Client: The target is an ACT domain-containing protein from the Cyanobacteriota/Melainabacteria group: MRFTLEVTMTNSEGALERLLGRLRQRGFGILALNADVSGDYASLGARITVESMRPVEAALKQIAKLYDVEQVKVHHAEQEHAKRQNQPAELCLSL

The starting binder is a nanobody: QVQLQESGGGLVQAGGSLRLSCAASGRTDNIVRMGWYRQAPGKERELVATIDDDGSTNYADSVRGRFTIARDNAKNTVYLQMNSLNPEDTAVYYCNAKLLGPDGEDADTYWGQGTQVTVSS

In silico complex, binder last:
Amino acid sequence: MRFTLEVTMTNSEGALERLLGRLRQRGFGILALNADVSGDYASLGARITVESMRPVEAALKQIAKLYDVEQVKVHHAEQEHAKRQNQPAELCLSL
Amino acid sequence: QVQLQESGGGLVQAGGSLRLSCAASGRTDNIVRMGWYRQAPGKERELVATIDDDGSTNYADSVRGRFTIARDNAKNTVYLQMNSLNPEDTAVYYCNAKLLGPDGEDADTYWGQGTQVTVSS
């Protein structure tokens, strides 16, 4: 399964490396990374697309424990699209 | 939502002891880690000790053997027993809590307001 993690963290020395290392150590493959430092350089926002056989809740638990990490959100864009289309059209079968 | 209330700070002589408390209230069933951090004047905030939901603990090297973190799950309270204090332990001590959301799709961090610990020589 693929998930995008949206992480808000302090911009501490080595913080991004610790985040990525924790994900890889715990069996999450990193497919894409976009990271931006805030205007005052105090914060770092990271969007990370991960792939794993492990559930995403395990990733959240592991990276949420990092001192540097303040908030994490998960985006299930493909799964959310499938859920919104889970009502098949019904046909009238009178005849 | 979690609120953290710290207590137990104060002034103590070198070689003395203090016990800090951090009481968590609100939605506490999804706390995965609680911890103590400290910040001395002019320094960055640093780890002191953490305790996880499985009971695992971790300590900074500078406090190992002198400080003990413990959790009372019935009271949702974490304690930091600080023994053999020295002036270098002087700092504001902050409690924090790491929570998973109820659906497992977000995680947040909550911080206490801090409690002052001052160790005189």

Consultant: All structures and outcomes here are computed predictions for the binding interface, not measurements.

Client: Numbering sequentially, the first variant swaps D to H at position 53 in CDR2, and D to P at 106 and T to P at 109 in CDR3. On the target, D53 forms a salt bridge with K61, D106 rests against K73, and T109 hydrogen-bonds to the V69 and E70 backbone. Should this enhance or reduce affinity?

Consultant: It is expected to reduce it sharply, and no reliable pose emerges. Proline lacks a backbone NH, so it may disrupt pairing with the target's strand, though the lost charge could also matter.

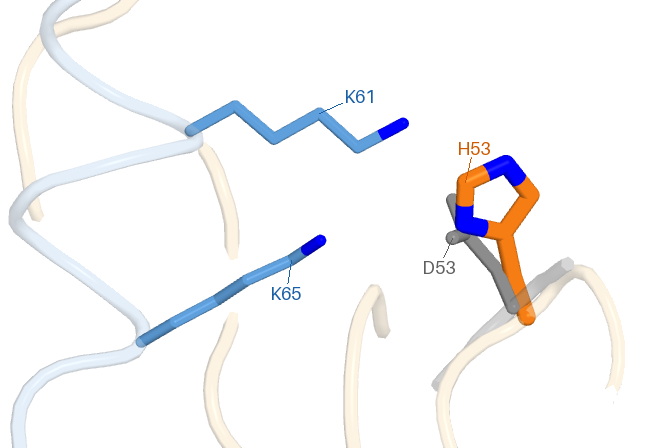
D to H at position 53, overlaid on the parent's pose near K61 and K65, with old side chains gray, new ones orange and target residues blue. These views use one predicted model apiece and draw its polar contacts as dashes; a bond that most other predictions lack is treated as absent in the text.

Client: What's the binding outcome of D to F at position 52? This CDR2 aspartate forms a salt bridge with the target's K65.

Consultant: A large predicted reduction, with no dependable pose. A bulky, uncharged ring probably makes a poor partner for that lysine's charge.

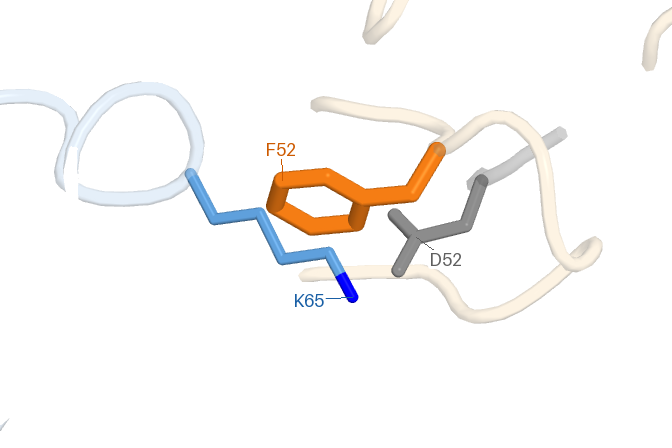
D to F at position 52, beside the target's K65.

Client: Does D to Y at position 29 leave binding unchanged? D29, in CDR1, has no stable contact with the target.

Consultant: No, predicted binding goes up, and this becomes the parent sequence. Y29 makes no stable contact either, so contacts don't explain the gain.

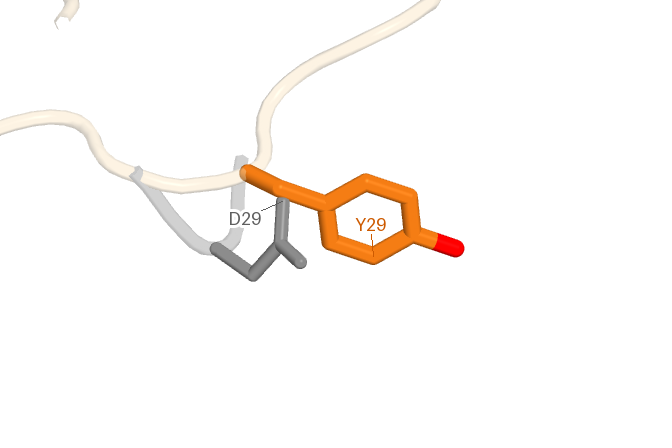
D to Y at position 29, with no target residue close enough to show.

Client: In CDR3, take G to I at position 104, E to D at 105 and A to D at 107. G104 grazes the target's V56, E57 and L60, while E105 and A107 pair backbones with its V74 and V72, and E105 also bonds to its H76. Tell me plainly whether this helps or harms.

Consultant: It harms predicted binding badly, leaving no credible pose. A charge beside the target's nonpolar V72 is one suspect among the three swaps.

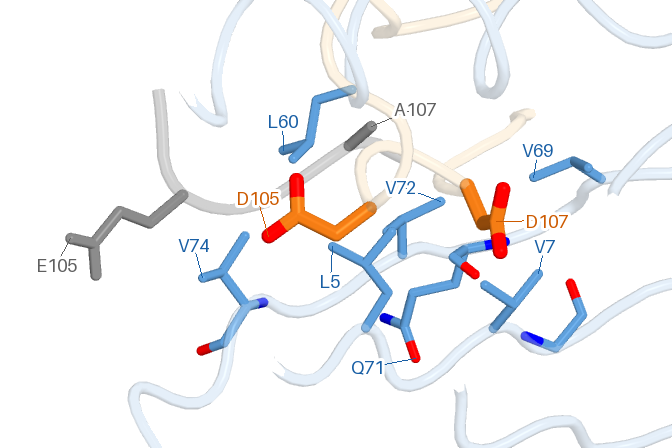
E to D at position 105 and A to D at 107, overlaid on the parent's pose near the target's L60, V72 and V74.

Client: Are L to F at position 100 and D to E at 106 bad news? L100, in CDR3, lies against the target's helix at L60 and K61, and D106 against its K73.

Consultant: Yes, very bad news for predicted binding. F100 keeps the same partners, but E106 only brushes the target, and the binder's A107 stops packing against V72. Either larger side chain may displace the loop.

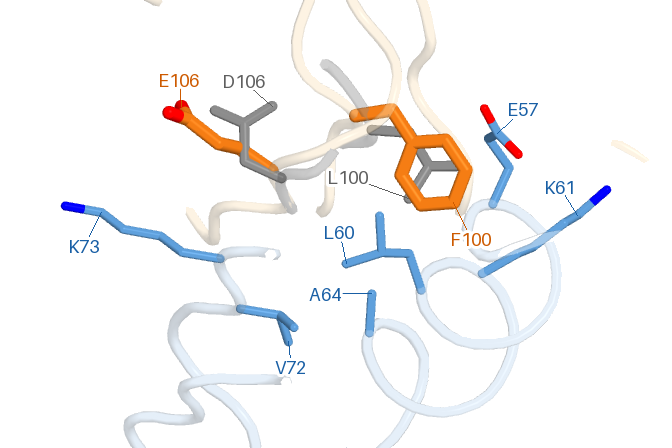
L to F at position 100 and D to E at 106, near the target's L60, K61, V72 and K73.

Client: Describe the affinity change from L to N at position 100 with G to Y at 104. L100 contacts the target's L60 and K61, and G104 skims that helix.

Consultant: Predicted affinity falls steeply, and the pose is uncertain. Asparagine may be too polar for this patch, or tyrosine too bulky.

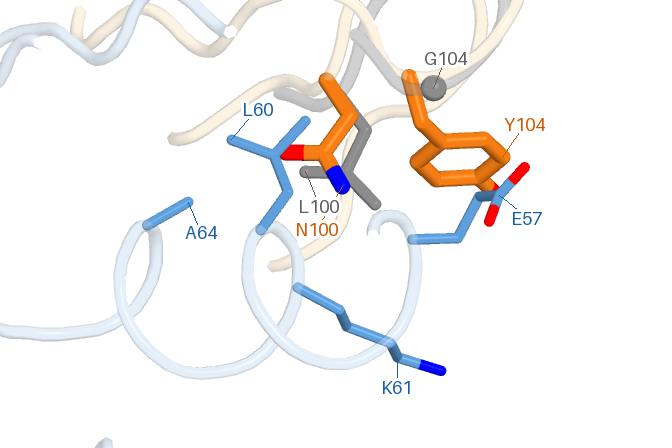
L to N at position 100 and G to Y at 104, by the target's E57, L60, K61 and A64.

Client: Take L to D at position 100, E to Q at 105 and D to E at 106. On the target, the originals touch L60 and K61, V74 and H76, and K73, respectively. Enhancing or reducing?

Consultant: Expected to be strongly reducing, without a trustworthy pose. A charge against the target's L60 is a plausible cause, though it isn't isolated.

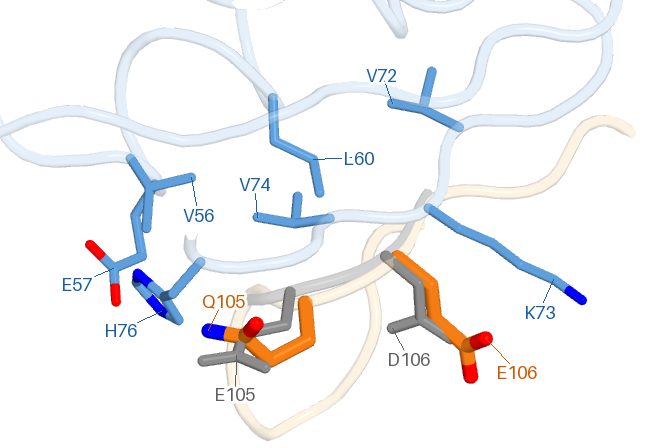
E to Q at position 105 and D to E at 106, near the target's K73, V74 and H76.

Client: What's the outcome of L to K at position 100 alone, where leucine meets the target's L60 and K61?

Consultant: A large predicted reduction, with no settled pose. The leucine itself matters, probably because it fits snugly against L60 and the hydrocarbon stem of K61, where lysine brings a like charge.

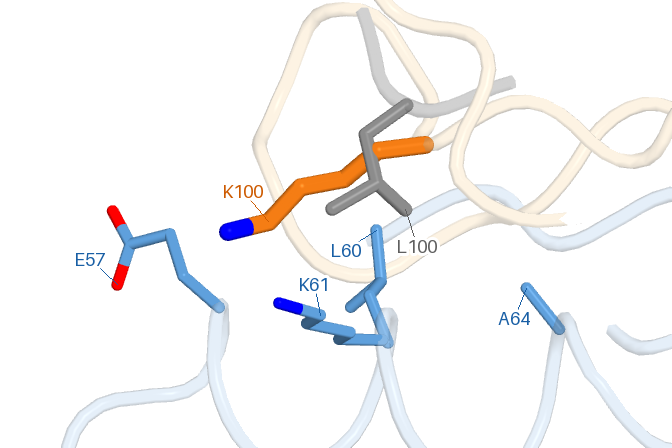
L to K at position 100, overlaid on the parent's pose by the target's L60 and K61.

Client: Do D to M at position 53, L to E at 100 and D to R at 103 leave binding unchanged? D53 pairs with the target's K61, L100 touches its L60 and K61, and D103 in CDR3 grazes its E57.

Consultant: No, predicted binding drops a long way, and no convincing pose remains. Giving up both a salt bridge and the leucine's nonpolar contact could account for it.

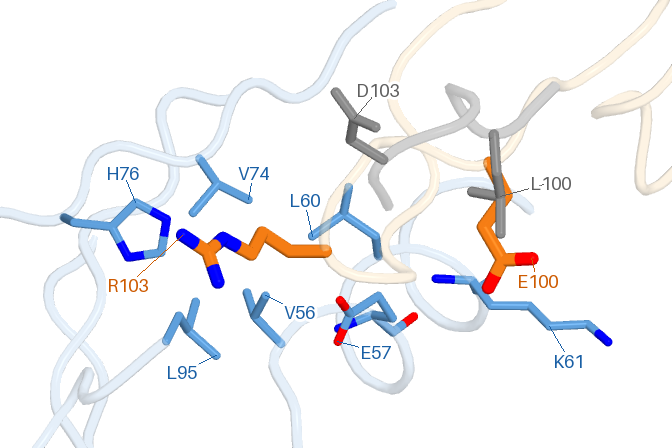
L to E at position 100 and D to R at 103, overlaid on the parent's pose near the target's E57, L60 and K61.

Client: Do D to Y at position 103, A to G at 107 and T to L at 109 help or harm? D103 grazes the target's E57, A107 pairs with its V72, and T109 bonds to its V69 and E70.

Consultant: They harm predicted binding severely, with no reliable pose. Glycine's flexibility and the loss of threonine's hydroxyl might both loosen the strand pairing.

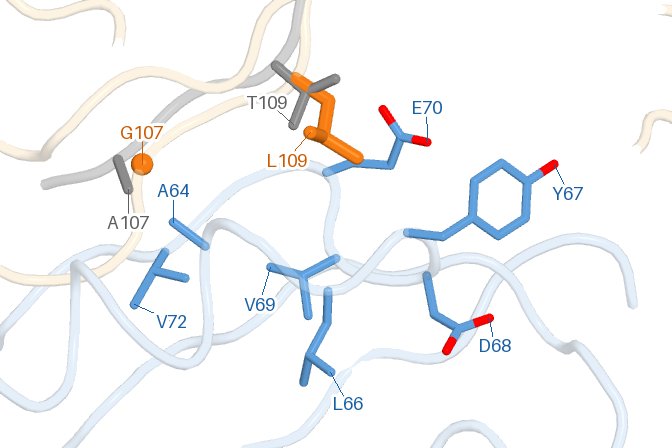
A to G at position 107 and T to L at 109, overlaid on the parent's pose by the target's V69, E70 and V72.

Client: Is A to V at position 107 bad news? The alanine touches the target's V72 and pairs with its backbone.

Consultant: Yes, predicted binding is weaker. V107 additionally reaches the target's L60 and A64, but the binder's E105 loses its backbone bond to V74, and its K98 the bond to A64. The extra bulk may shift the loop.

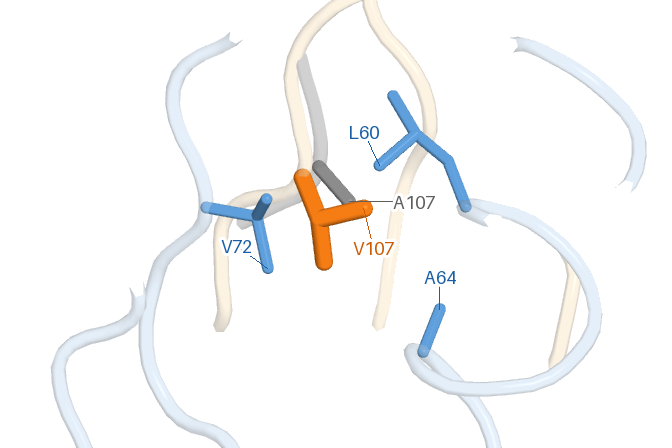
A to V at position 107, among the target's L60, A64 and V72.

Client: Describe the effect of G to L at position 104 with T to S at 109. G104 skims the target's helix, and T109 bonds to its V69 and E70.

Consultant: Predicted affinity holds steady, so the parent sequence stays. L104 settles against the target's E57, while S109 keeps the backbone pairing with E70 but loses the bond to V69. Gains and losses may cancel.

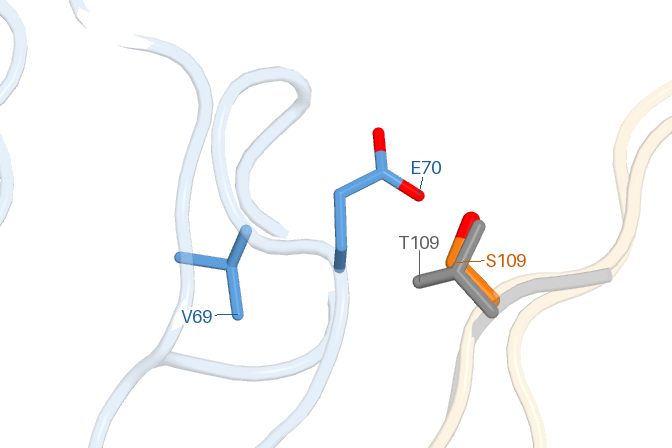
T to S at position 109, beside the target's V69 and E70.

Client: Take R to L at position 33 and E to L at 105. R33, in CDR1, lies along the target's K65 and bonds to its backbone, and E105 bonds to its V74 and H76. Enhancing or reducing?

Consultant: Expected to be enhancing, and both swaps join the parent sequence. L33 contacts the target's K65 and Y67, and L105 contacts its E57 and V74, keeping the backbone pairing. Nonpolar packing seems to outweigh the lost hydrogen bonds, though neither swap can take sole credit.

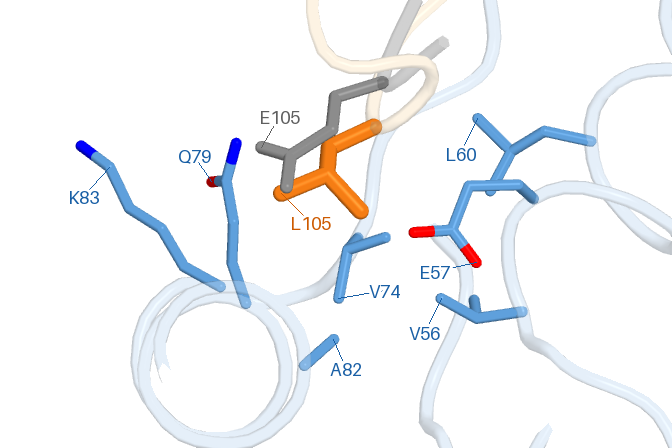
E to L at position 105, near the target's E57, L60 and V74.

Client: What's the outcome of L to F at position 33, T to R at 50 in CDR2 and D to Y at 108 in CDR3? L33 touches the target's K65 and Y67, T50 grazes its Y67, and D108 hydrogen-bonds to its Q71.

Consultant: A large predicted reduction. R50 bonds to the target's K65 backbone, but F33 loses Y67 and Y108 loses the Q71 hydrogen bond. Crowding and added positive charge near K65 may contribute.

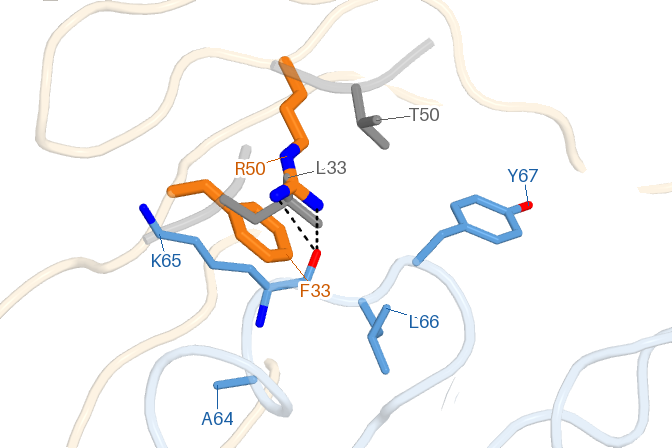
L to F at position 33 and T to R at 50, by the target's K65 and Y67.

Client: Do V to F at position 32 in CDR1, N to Q at 58 in CDR2 and L to I at 105 leave binding unchanged? V32 touches the target's K61, A64 and K65, N58 brushes its Y67, and L105 touches its E57 and V74.

Consultant: No, predicted binding goes far down. F32 keeps its partners, Q58 has no lasting contact, and I105 retains only the backbone pairing. The binder's L33 and framework L47 also lose the target's Y67, suggesting a poorer fit at both ends.

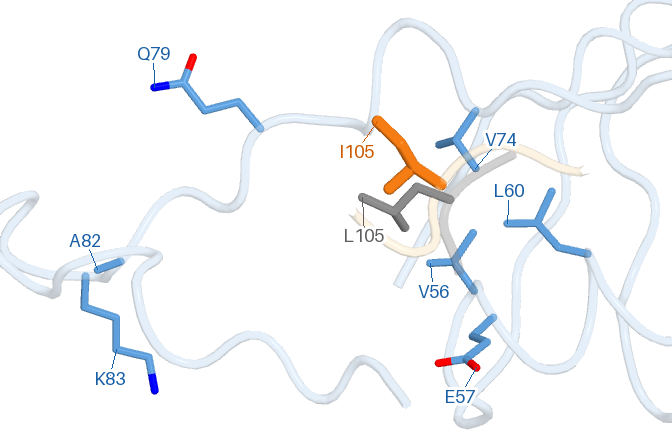
L to I at position 105, near the target's E57 and V74.

Client: On the current parent sequence, does A to V at position 107 help or harm? Here the alanine only pairs backbones with the target's V72.

Consultant: Neither, really, by prediction, so it isn't kept. V107 packs against the target's L60, A64 and V72, but the binder's D52 loses its salt bridge to K65. The V74 backbone bond survives this time, which may explain the milder result.

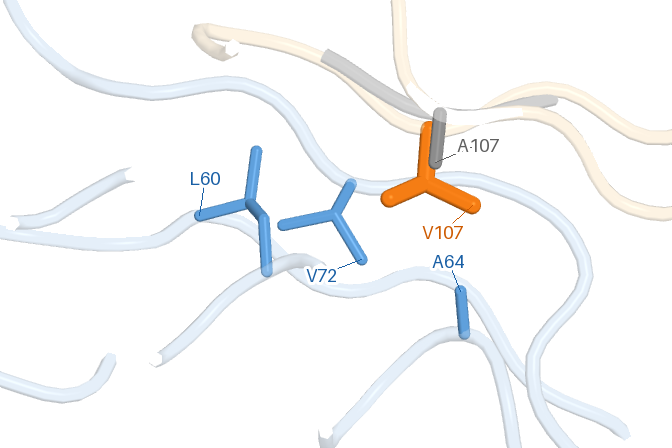
A to V at position 107, with the target's L60, A64 and V72.

Client: Are G to L at position 104, A to V at 107 and D to N at 108 bad news together? G104 grazes the target's E57 and L60, A107 pairs with its V72, and D108 bonds to its Q71.

Consultant: No, they're good news for predicted binding, and all enter the parent sequence. L104 takes over the target's E57 from L105, V107 nestles among L60, A64 and V72, and N108 keeps the Q71 bond. Fuller packing and less negative charge near the target's E70 may work together.

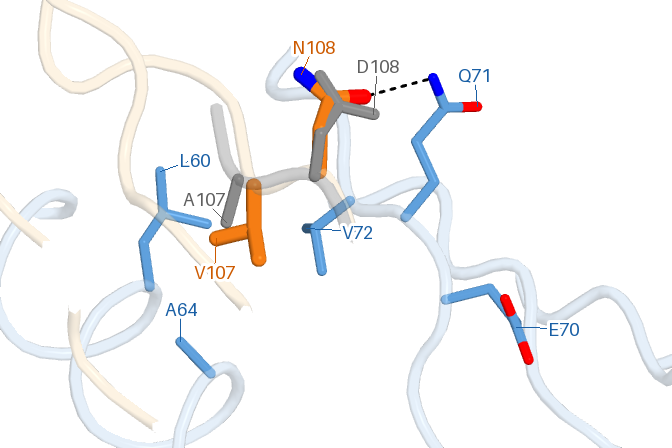
A to V at position 107 and D to N at 108, near the target's L60, A64, E70, Q71 and V72.

Client: Describe the effect of V to E at position 32 with D to T at 106. V32 touches the target's A64 and K65, and D106 now only brushes its L60, V72 and K73.

Consultant: Predicted affinity holds steady, and neither swap is kept. E32 forms a salt bridge with the target's K65, while T106 stays marginal. That lysine already has acidic partners, so another may add little.

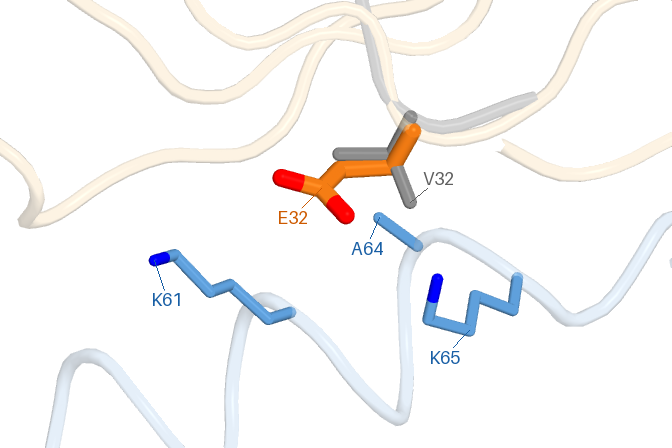
V to E at position 32, by the target's K61, A64 and K65.

Client: Is V to I at position 32, where valine meets the target's A64 and K65, enhancing or reducing?

Consultant: Expected to be neither, so valine stays. I32 also reaches the target's K61, suggesting room for a little more bulk but no reward for it.

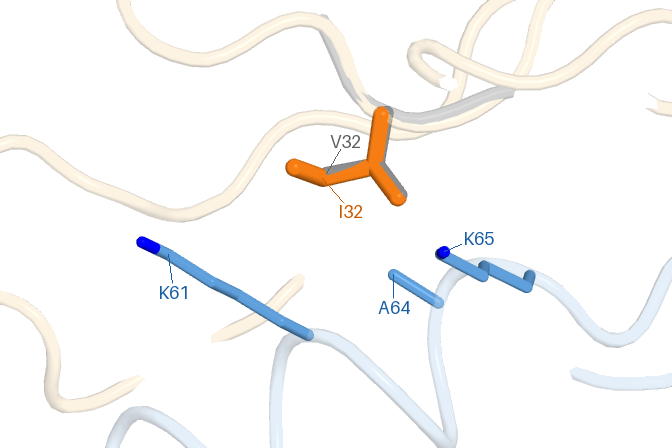
V to I at position 32, by the target's K61, A64 and K65.

Client: Which design comes out best?

Consultant: The one carrying Y29, L33, L104, L105, V107 and N108. It has a confidently modelled interface and is predicted to bind far better than the start: QVQLQESGGGLVQAGGSLRLSCAASGRTYNIVLMGWYRQAPGKERELVATIDDDGSTNYADSVRGRFTIARDNAKNTVYLQMNSLNPEDTAVYYCNAKLLGPDLLDVNTYWGQGTQVTVSS

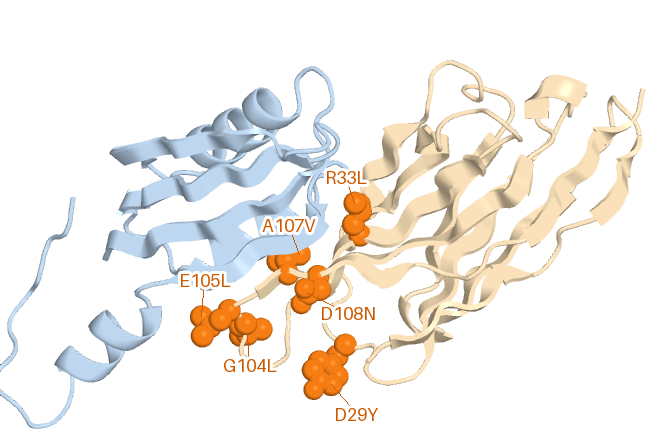
The final complex, with the target pale blue, the binder pale orange and changed side chains as orange spheres.

Client: What does this target want from a binder?

Consultant: The predictions favor a CDR3 that pairs its backbone with the target's E70, V72 and V74 through positions 109, 107 and 105, with a small hydroxyl side chain at 109 and a hydrogen-bonding one at 108 for the target's Q71. They favor leucine at 100 against the target's L60 and K61, and aliphatic side chains at 104, 105 and 107, although valine at 107 features in a gain only alongside other swaps.

The binder's D52, D53 and D54 supply negative charge around the target's K65, while its L33, L47 and K98 cover Y67, and K98 also bonds to the V69 backbone. Position 32 tolerates valine, isoleucine or glutamate, and tyrosine is favored at 29 for unclear reasons.

The clearest things to avoid are phenylalanine at 52 and lysine at 100. With less certainty, since they come in combinations, the predictions also disfavor other replacements of L100, proline in the pairing strand, aspartate or glycine at 107, and aromatic rings at 32 or 33.